# Substitutions in a minibinder against a HotDog ACOT-type domain

The target is a HotDog ACOT-type domain-containing protein.

Target sequence: MTETNTPPGMELTLRTLAMPADANAAGDIFGGWVMSQMDLAAAVRANERCNGRTVTVAANEIIFKQPVHIGDTLCVYTEVEKVGRSSIIIRIETWARRALSSQRDKVTEARFTMVAVDDNGRPRPVDAPPPDRPIKA

Starting binder sequence: GYSYFYVDLNFAYFADVDVSNSLEAYKKIKKKLRELYGDKLTEEQLEALAYFVMEQLKEPKPVGFVTDYD

Predicted complex (target, then binder):
């Protein structure tokens, strides 16, 4: 299998197998779990962009397109869309590769607003020089 | 089928929610979401968003301090 269908301008940030523990009794994967995967991917991408910690302050333009089922592989794609003074807007698309198939369907989209923070949790400039103490080892 | 719609979550709107009691937090978050979006949310969508908001509120956030978008 190859990643020939990567959305333009985006990077595969997380790939996760949808398991029974994440599903309701009918076998549909809980949408809150999908959103949590999007948040993890947003953090990975934003932390990389600012060389430090970020916190999520908003999730905007959330679009629910299709359900995820047990056995699907959830592929979370991200793009840094905008960088403000302390904020980073991450555009996210999630796609499900269906179990027993090569078919892929777009499941959700969103824009996550991530804020770069210092060791005290206060906003800091995205591109500021590193603080005297390491943000992350 | 899912219906197409937009949801905007600014976590500052939920800053007054006490997450130490998960059930009460969840109920309050659902109430706030219903106030924001009315009949636009399905129950499934409401539950997914409320769960996500609750998880976000358990993490330290600079809610109310983030005003410097460019």
């Amino acid at each position: 299998m190859t990643e020939t269908n990567t959305p333009p301008g985006m990077e595969l940030t997380l790939r996760t197998l949808a398991m029974p523990a994440d599903a309701n009794a009918a076998g549909d994967i809980f949408g809150g779990w999908v959103m949590s995967q999007m948040d993890l991917a947003a953090a990975v991408r934003a932390n990389e962009r600012c060389n430090g910690r970020t916190v999520t302050v908003a999730a905007n333009e959330i679009i629910f397109k299709q359900p995820v089922h047990i056995g699907d592989t959830l592929c979370v794609y991200t793009e840094v869309e905008k960088v403000g003074r302390s904020s980073i807007i991450i555009r996210i698309e999630t796609w499900a590769r269906r179990a027993l198939s090569s078919q892929r369907d777009k499941v959700t989209e969103a824009r996550f607003t991530m804020v770069a923070v210092d060791d005290n949790g206060r906003p800091r400039p995205v591109d500021a020089p590193p603080p005297d103490r390491p943000i992350k080892a | 089928g899912y219906s197409y719609f937009y949801v905007d979550l600014n976590f500052a709107y939920f800053a007054d929610v006490d997450v130490s009691n998960s059930l009460e937090a969840y109920k309050k978050i659902k109430k706030k979401l219903r106030e924001l979006y009315g009949d636009k949310l399905t129950e499934e969508q409401l539950e997914a968003l409320a769960y996500f908001v609750m998880e976000q509120l358990k993490e330290p956030k600079p809610v109310g301090f983030v005003t410097d978008y460019d």

All structures and outcomes described here are computed predictions; none has been measured.

## 1. E59R

Glu59, in a binder loop, makes no stable contact with the target. With arginine in its place, predicted affinity rises. Arg59 forms a salt bridge with the target's Asp39, so the gain probably comes from placing a long, positive side chain near a carboxylate. This mutant becomes the running best.

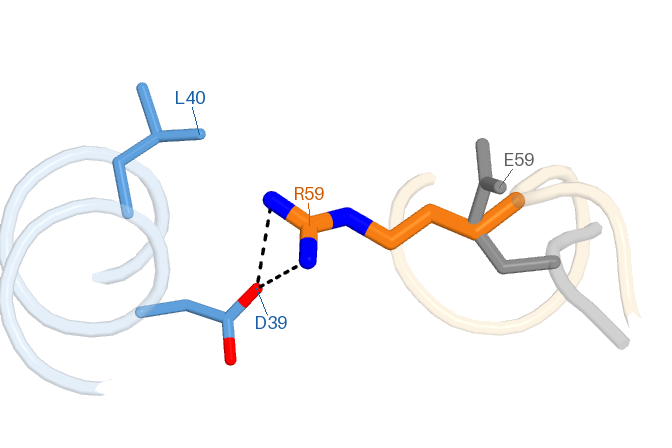
E59R beside target Asp39 and Leu40, with the old side chain gray, the new one orange and target residues blue. Each close-up shows one of several predicted models, with close polar atoms joined by dashes; some don't hold up in repeat predictions, and the text doesn't count them.

## 2. V63A

The binder's loop residue Val63 rests against target Asn120 and Gly121. Trimming it to alanine is predicted to be beneficial, and the substitution is kept. Ala63 touches only Gly121, which binder Pro62 no longer reaches. A smaller side chain may let the loop settle more easily, but the contacts alone do not explain the gain.

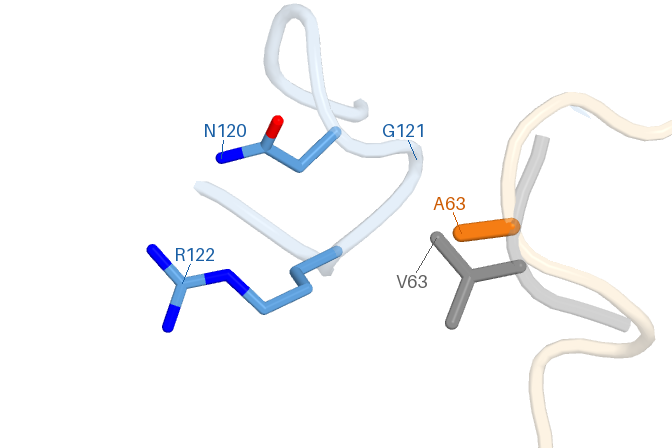
V63A with target Asn120, Gly121 and Arg122.

## 3. Y2L

Near the binder's N-terminus, Tyr2 lies against target Phe64, Gln66 and Pro67. Leucine here is predicted to be neutral, so the running best is unchanged. Leu2 retains only the contact with Phe64, which suggests that a nonpolar group beside that ring is enough.

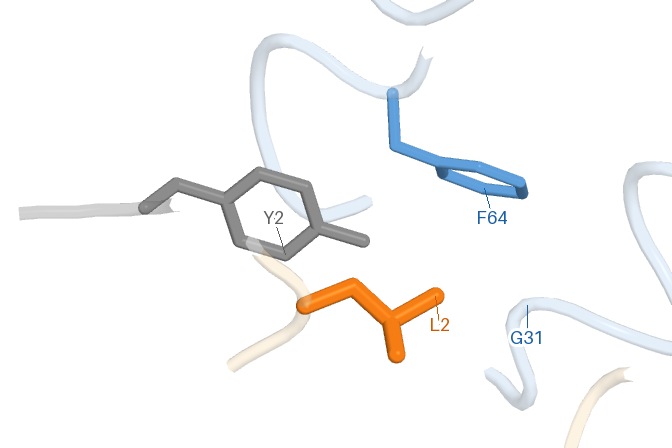
Y2L near target Gly31 and Phe64, with the earlier binder overlaid on the new pose.

## 4. L9K

Leu9, in the binder's first strand, pairs with target Ala59 through backbone hydrogen bonding. When it becomes lysine, predicted affinity falls sharply, and the mutant is discarded. Lys9 has no lasting contact, and binder Val7 also loses its backbone bonds to target Glu61 and Ile62 and its packing against Ile62. Burying a charge is costly, and that cost probably disrupts the pairing of the strands.

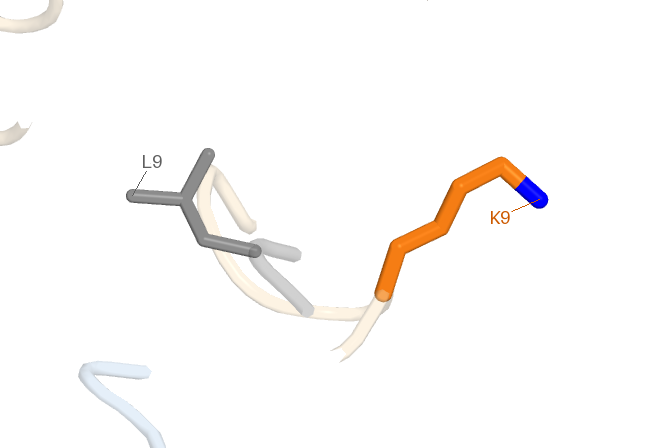
L9K, with the earlier binder superimposed on the new pose.

## 5. Y69Q

Tyr69, in the binder's C-terminal loop, covers target Val57, Ser87, Thr113, Val115 and Pro123. The glutamine mutant comes out behind in the prediction, so tyrosine stays. Gln69 finds no stable partner, binder Val66 leaves target Val55 and Val57, and binder Ala63 leaves target Gly121. The penalty may reflect this wider loosening of the tail more than the missing ring itself.

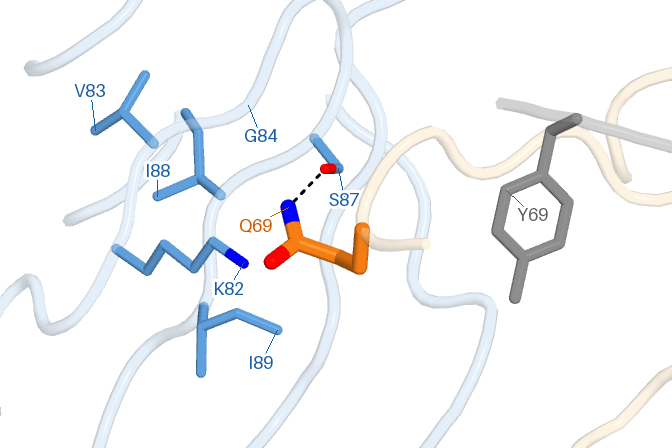
Y69Q near target Gly84, Ser87 and Ile89, with the earlier binder overlaid on the new pose.

## 6. Y4P+Y6K

In the binder's N-terminal loop, Tyr4 touches target Lys65, and Tyr6 lies over target Glu61 and Ile63. Together, the two substitutions are expected to enhance affinity, and both are carried forward. Pro4 sits against Ile63, while Lys6 keeps the tyrosine's partners and adds a salt bridge to Glu61. Binder Gln45 and Leu49 now meet target Phe64 as binder Phe5 leaves it. Either a stiffer loop or the new charge pair could be responsible; this mutant cannot separate them.

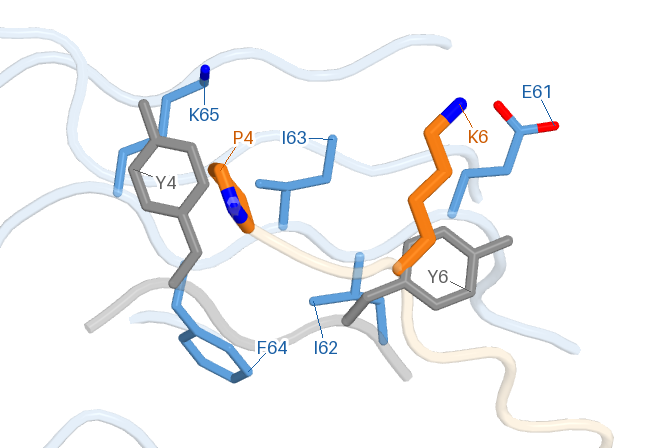
Y4P+Y6K alongside target residues Glu61 through Lys65.

## 7. E55H

Glu55, on the binder's second helix, has no persistent partner on the target. Histidine leaves predicted affinity about the same and is not adopted. His55 also fails to engage the target, which probably explains why the exchange matters little.

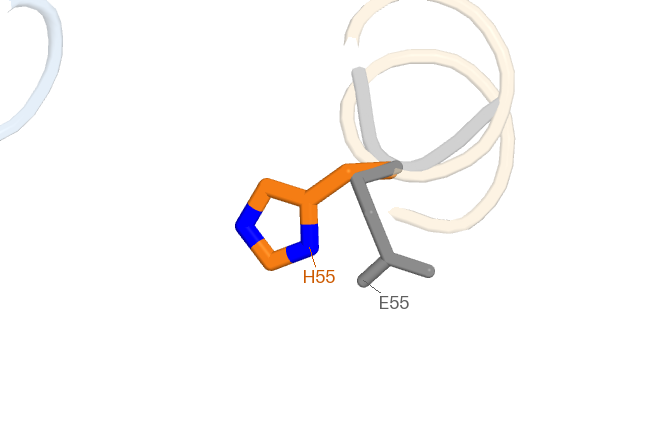
The binder's side chains before and after E55H.

## 8. V7M

The binder's strand residue Val7 makes backbone hydrogen bonds with target Glu61 and Ile62 and nestles against Ile62. Methionine is predicted to be deleterious, and valine is retained. Met7 preserves these contacts and even reaches target Phe64, but binder Lys6 loses its hold on Glu61. Valine's compact, β-branched side chain favors strand geometry, so a longer, more flexible one may unsettle this segment.

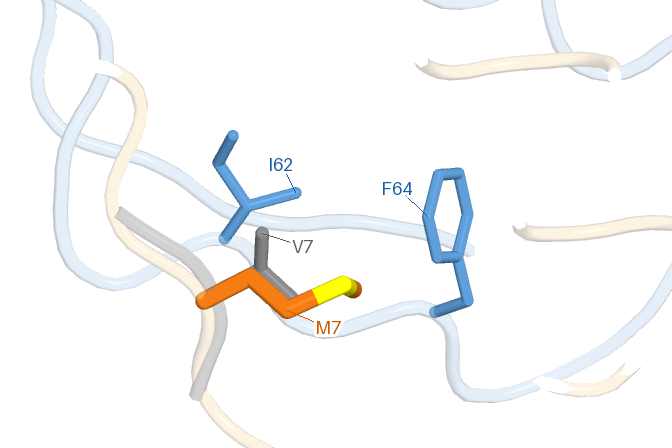
V7M next to target Ile62 and Phe64.

## 9. P62A

Pro62, in a binder loop, touches target Val55 and Pro123. Alanine is predicted to be harmless but offers no advantage, so proline remains. Ala62 makes no stable contact, while binder Val66 picks up target Val55 and Val115, perhaps making up the difference.

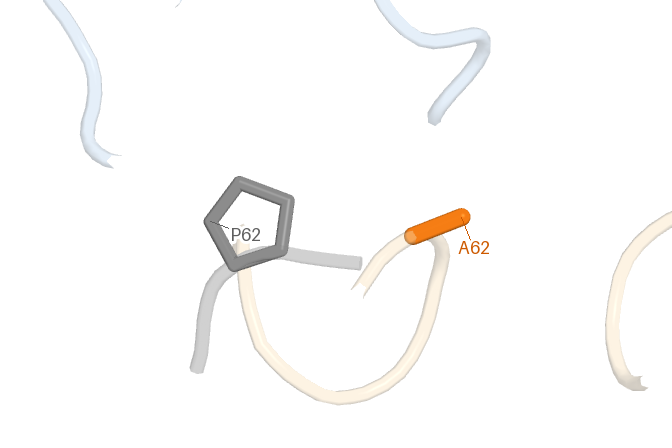
P62A, with the earlier binder superimposed on the new pose.

## 10. F52G

From the binder's second helix, Phe52 reaches target Met35, Ser36, Asp39 and Phe112. The glycine mutant comes out roughly level in the prediction and is not kept. Gly52 only grazes target Gly32 and Met35, and the binder shifts: its Gln56 loses a hydrogen bond to Asp39, while its Tyr2 gains target Lys65, Gln66 and Pro67. That rearrangement may offset the loss of the ring.

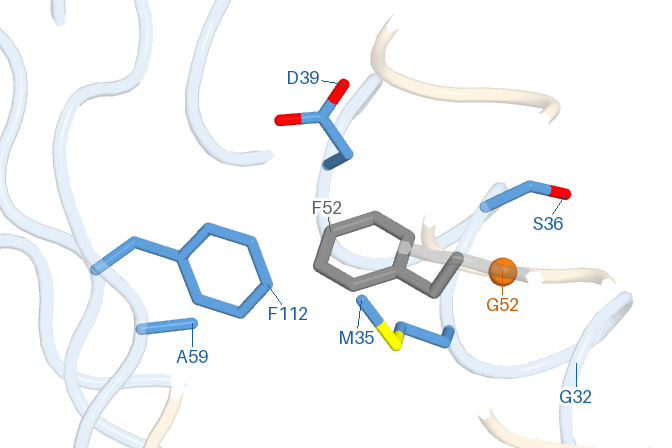
F52G among target Gly32, Met35, Ser36, Asp39 and Phe112.

## 11. Y69T

In the running best, binder Tyr69 lies on target Val57, Val115 and Pro123. Threonine is predicted to be neutral, and tyrosine stays. Thr69 has no lasting contact, but unlike glutamine it costs no contacts elsewhere. The ring thus seems dispensable if the rest of the tail holds, although the two substitutions are made in different backgrounds.

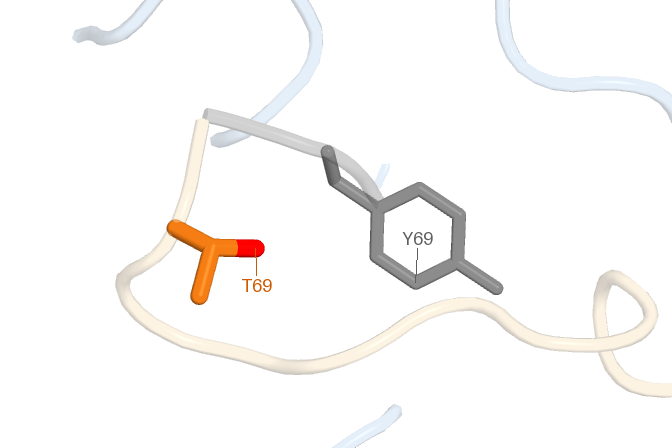
Y69T, with the earlier binder overlaid on the new pose.

## 12. A48K+Y69H

Ala48, on the binder's second helix, sits against target Gly31, and binder Tyr69 covers target Val57, Val115 and Pro123. The double mutant is predicted to be strongly harmful and is dropped. Neither new residue holds onto the target, and the salt bridge from binder Lys6 to target Glu61 disappears. Because position 69 can tolerate losing its ring, a bulky lysine facing Gly31 is a plausible cause, but neither substitution is tested alone.

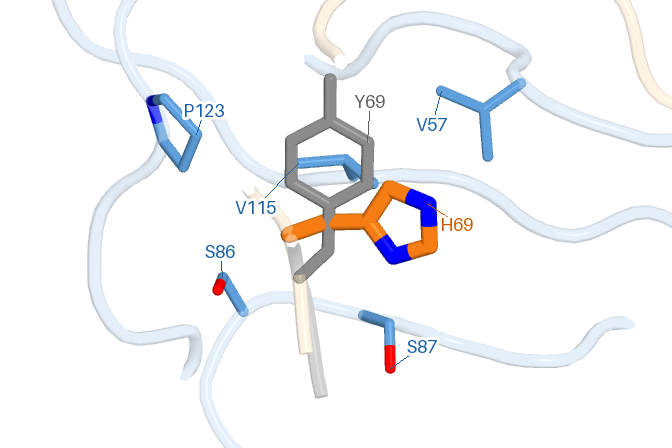
The Y69H substitution with target Val57, Ser86, Ser87, Val115 and Pro123.

## 13. K61T

The binder's loop residue Lys61 donates a hydrogen bond to the backbone of target Thr56. Predicted affinity holds steady with threonine, and the running best stands. Thr61 touches target Val55 instead, and binder Val66 gains target Val55, Val115 and Pro123. The hydrogen bond appears to be either minor or replaceable by nonpolar contact.

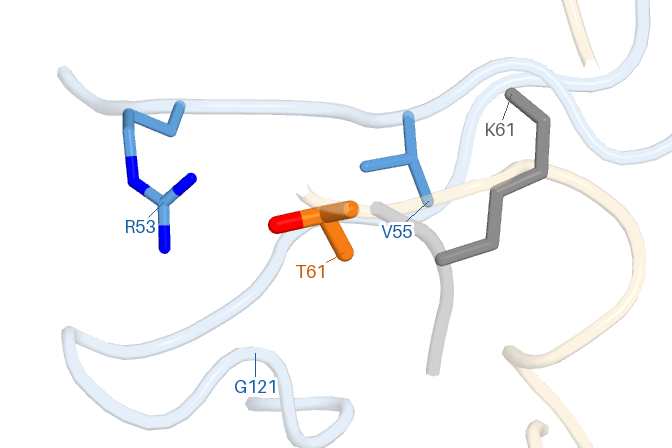
K61T near target Arg53, Val55 and Gly121, with the earlier binder overlaid on the new pose.

## 14. P4L

Binder Pro4 rests on target Ile63. Leucine is expected to reduce affinity, so proline is retained. Leu4 merely brushes target Ile63 and Lys65, and binder Lys6 loses both its contact with Ile63 and its salt bridge to target Glu61. Nonpolar character alone seems insufficient; proline's restricted backbone may position the loop.

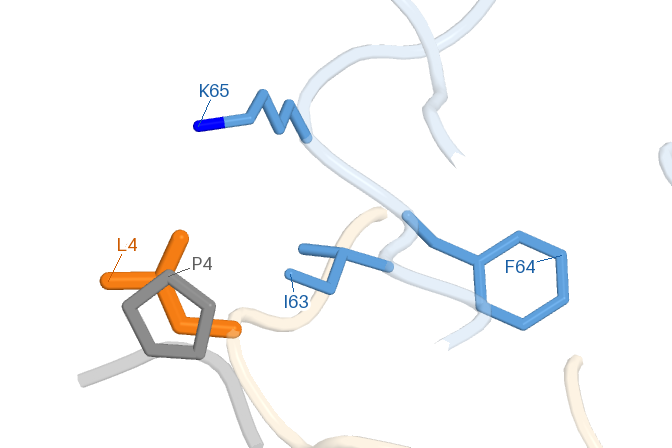
P4L beside target Ile63, Phe64 and Lys65.

## 15. K6Y

Binder Lys6 lies across target Glu61 and Ile63 and forms a salt bridge with the former. Restoring the original tyrosine is predicted to be neutral, and lysine stays. Tyr6 touches the same residues without the charge pair. Since this mutant still carries Pro4, it points to proline as the main source of the gain from Y4P+Y6K.

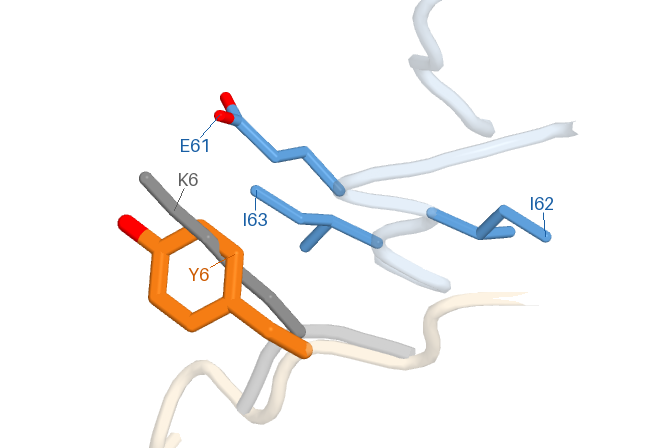
K6Y with target Glu61, Ile62 and Ile63.

## 16. D70T

The binder's C-terminal Asp70 is hydrogen-bonded to target Ser87. With threonine, predicted affinity falls, and the mutant is set aside. Thr70 makes no stable contact. A carboxylate is a strong acceptor for serine hydroxyls and backbone amides, so aspartate probably tethers the chain end better.

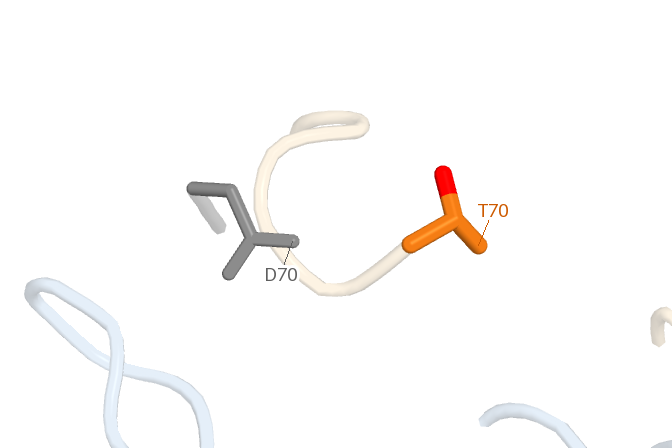
D70T, with the earlier binder superimposed on the new pose.

## 17. D8N

Asp8, in the binder's first strand, lies against target Asn60 and hydrogen-bonds both to it and to the backbone of target Glu61. The asparagine mutant comes out ahead in the prediction and becomes the running best. Asn8 still touches Asn60 and bonds to the Glu61 backbone, though the hydrogen bond to Asn60 is gone. A neutral amide of similar shape may relieve repulsion from the acidic Glu61.

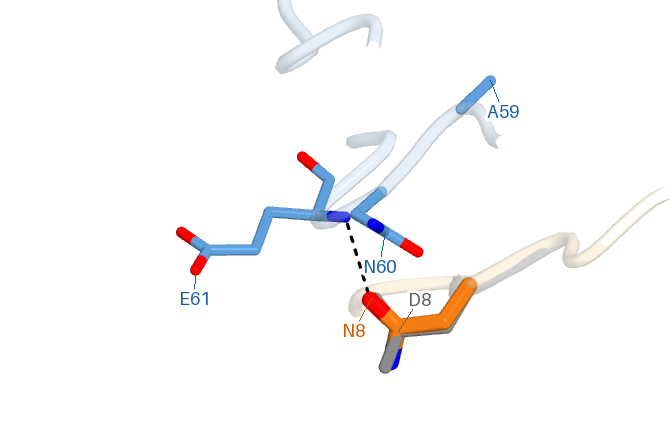
D8N alongside target Ala59, Asn60 and Glu61.

## What the target wants from a binder

The best design overall carries Y4P+Y6K+D8N+E59R+V63A. It comes out far ahead of the start in the prediction, and its interface is modelled with confidence.

Final binder sequence: GYSPFKVNLNFAYFADVDVSNSLEAYKKIKKKLRELYGDKLTEEQLEALAYFVMEQLKRPKPAGFVTDYD

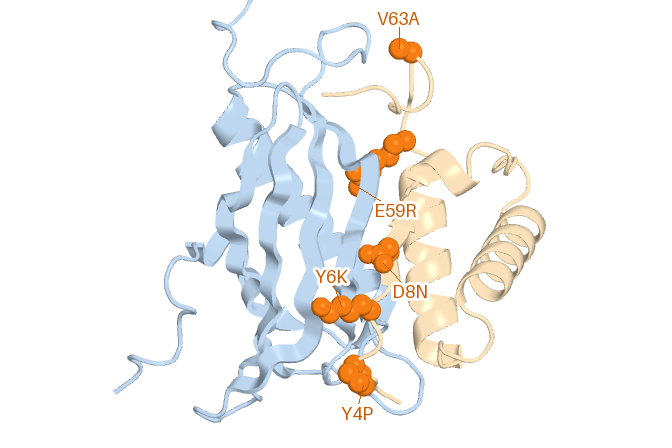
The final complex, with the target pale blue, the binder pale orange and the side chains that differ from the start as orange spheres.

The predictions favor a binder whose Val7, Leu9 and Phe11 pair backbone to backbone with the target strand from Val57 to Ile62. On the binder, they prefer compact valine at position 7, a neutral amide at 8 and a nonpolar side chain at 9, with proline at 4 leading into the strand.

The binder's second helix adds a neighboring surface, with small Ala48 against target Gly31 and with Gln45 and Leu49 against target Phe64. Beyond that helix, the predictions favor positive Arg59 opposite target Asp39, a small residue at binder position 63, and a carboxylate at 70 for the target's Arg85 to Ser87 segment. Binder Val66 and Tyr69 cover target Val57 and Val115.

The changes to avoid, as modelled, are a charge at binder position 9, a longer side chain at 7, loss of Pro4 or Asp70, glutamine at 69, and the combination A48K+Y69H. Binder positions 2, 6, 52, 55, 61 and 62 each tolerate the single substitution tried, and 69 tolerates threonine, so even a side chain with extensive contacts need not be essential to predicted affinity.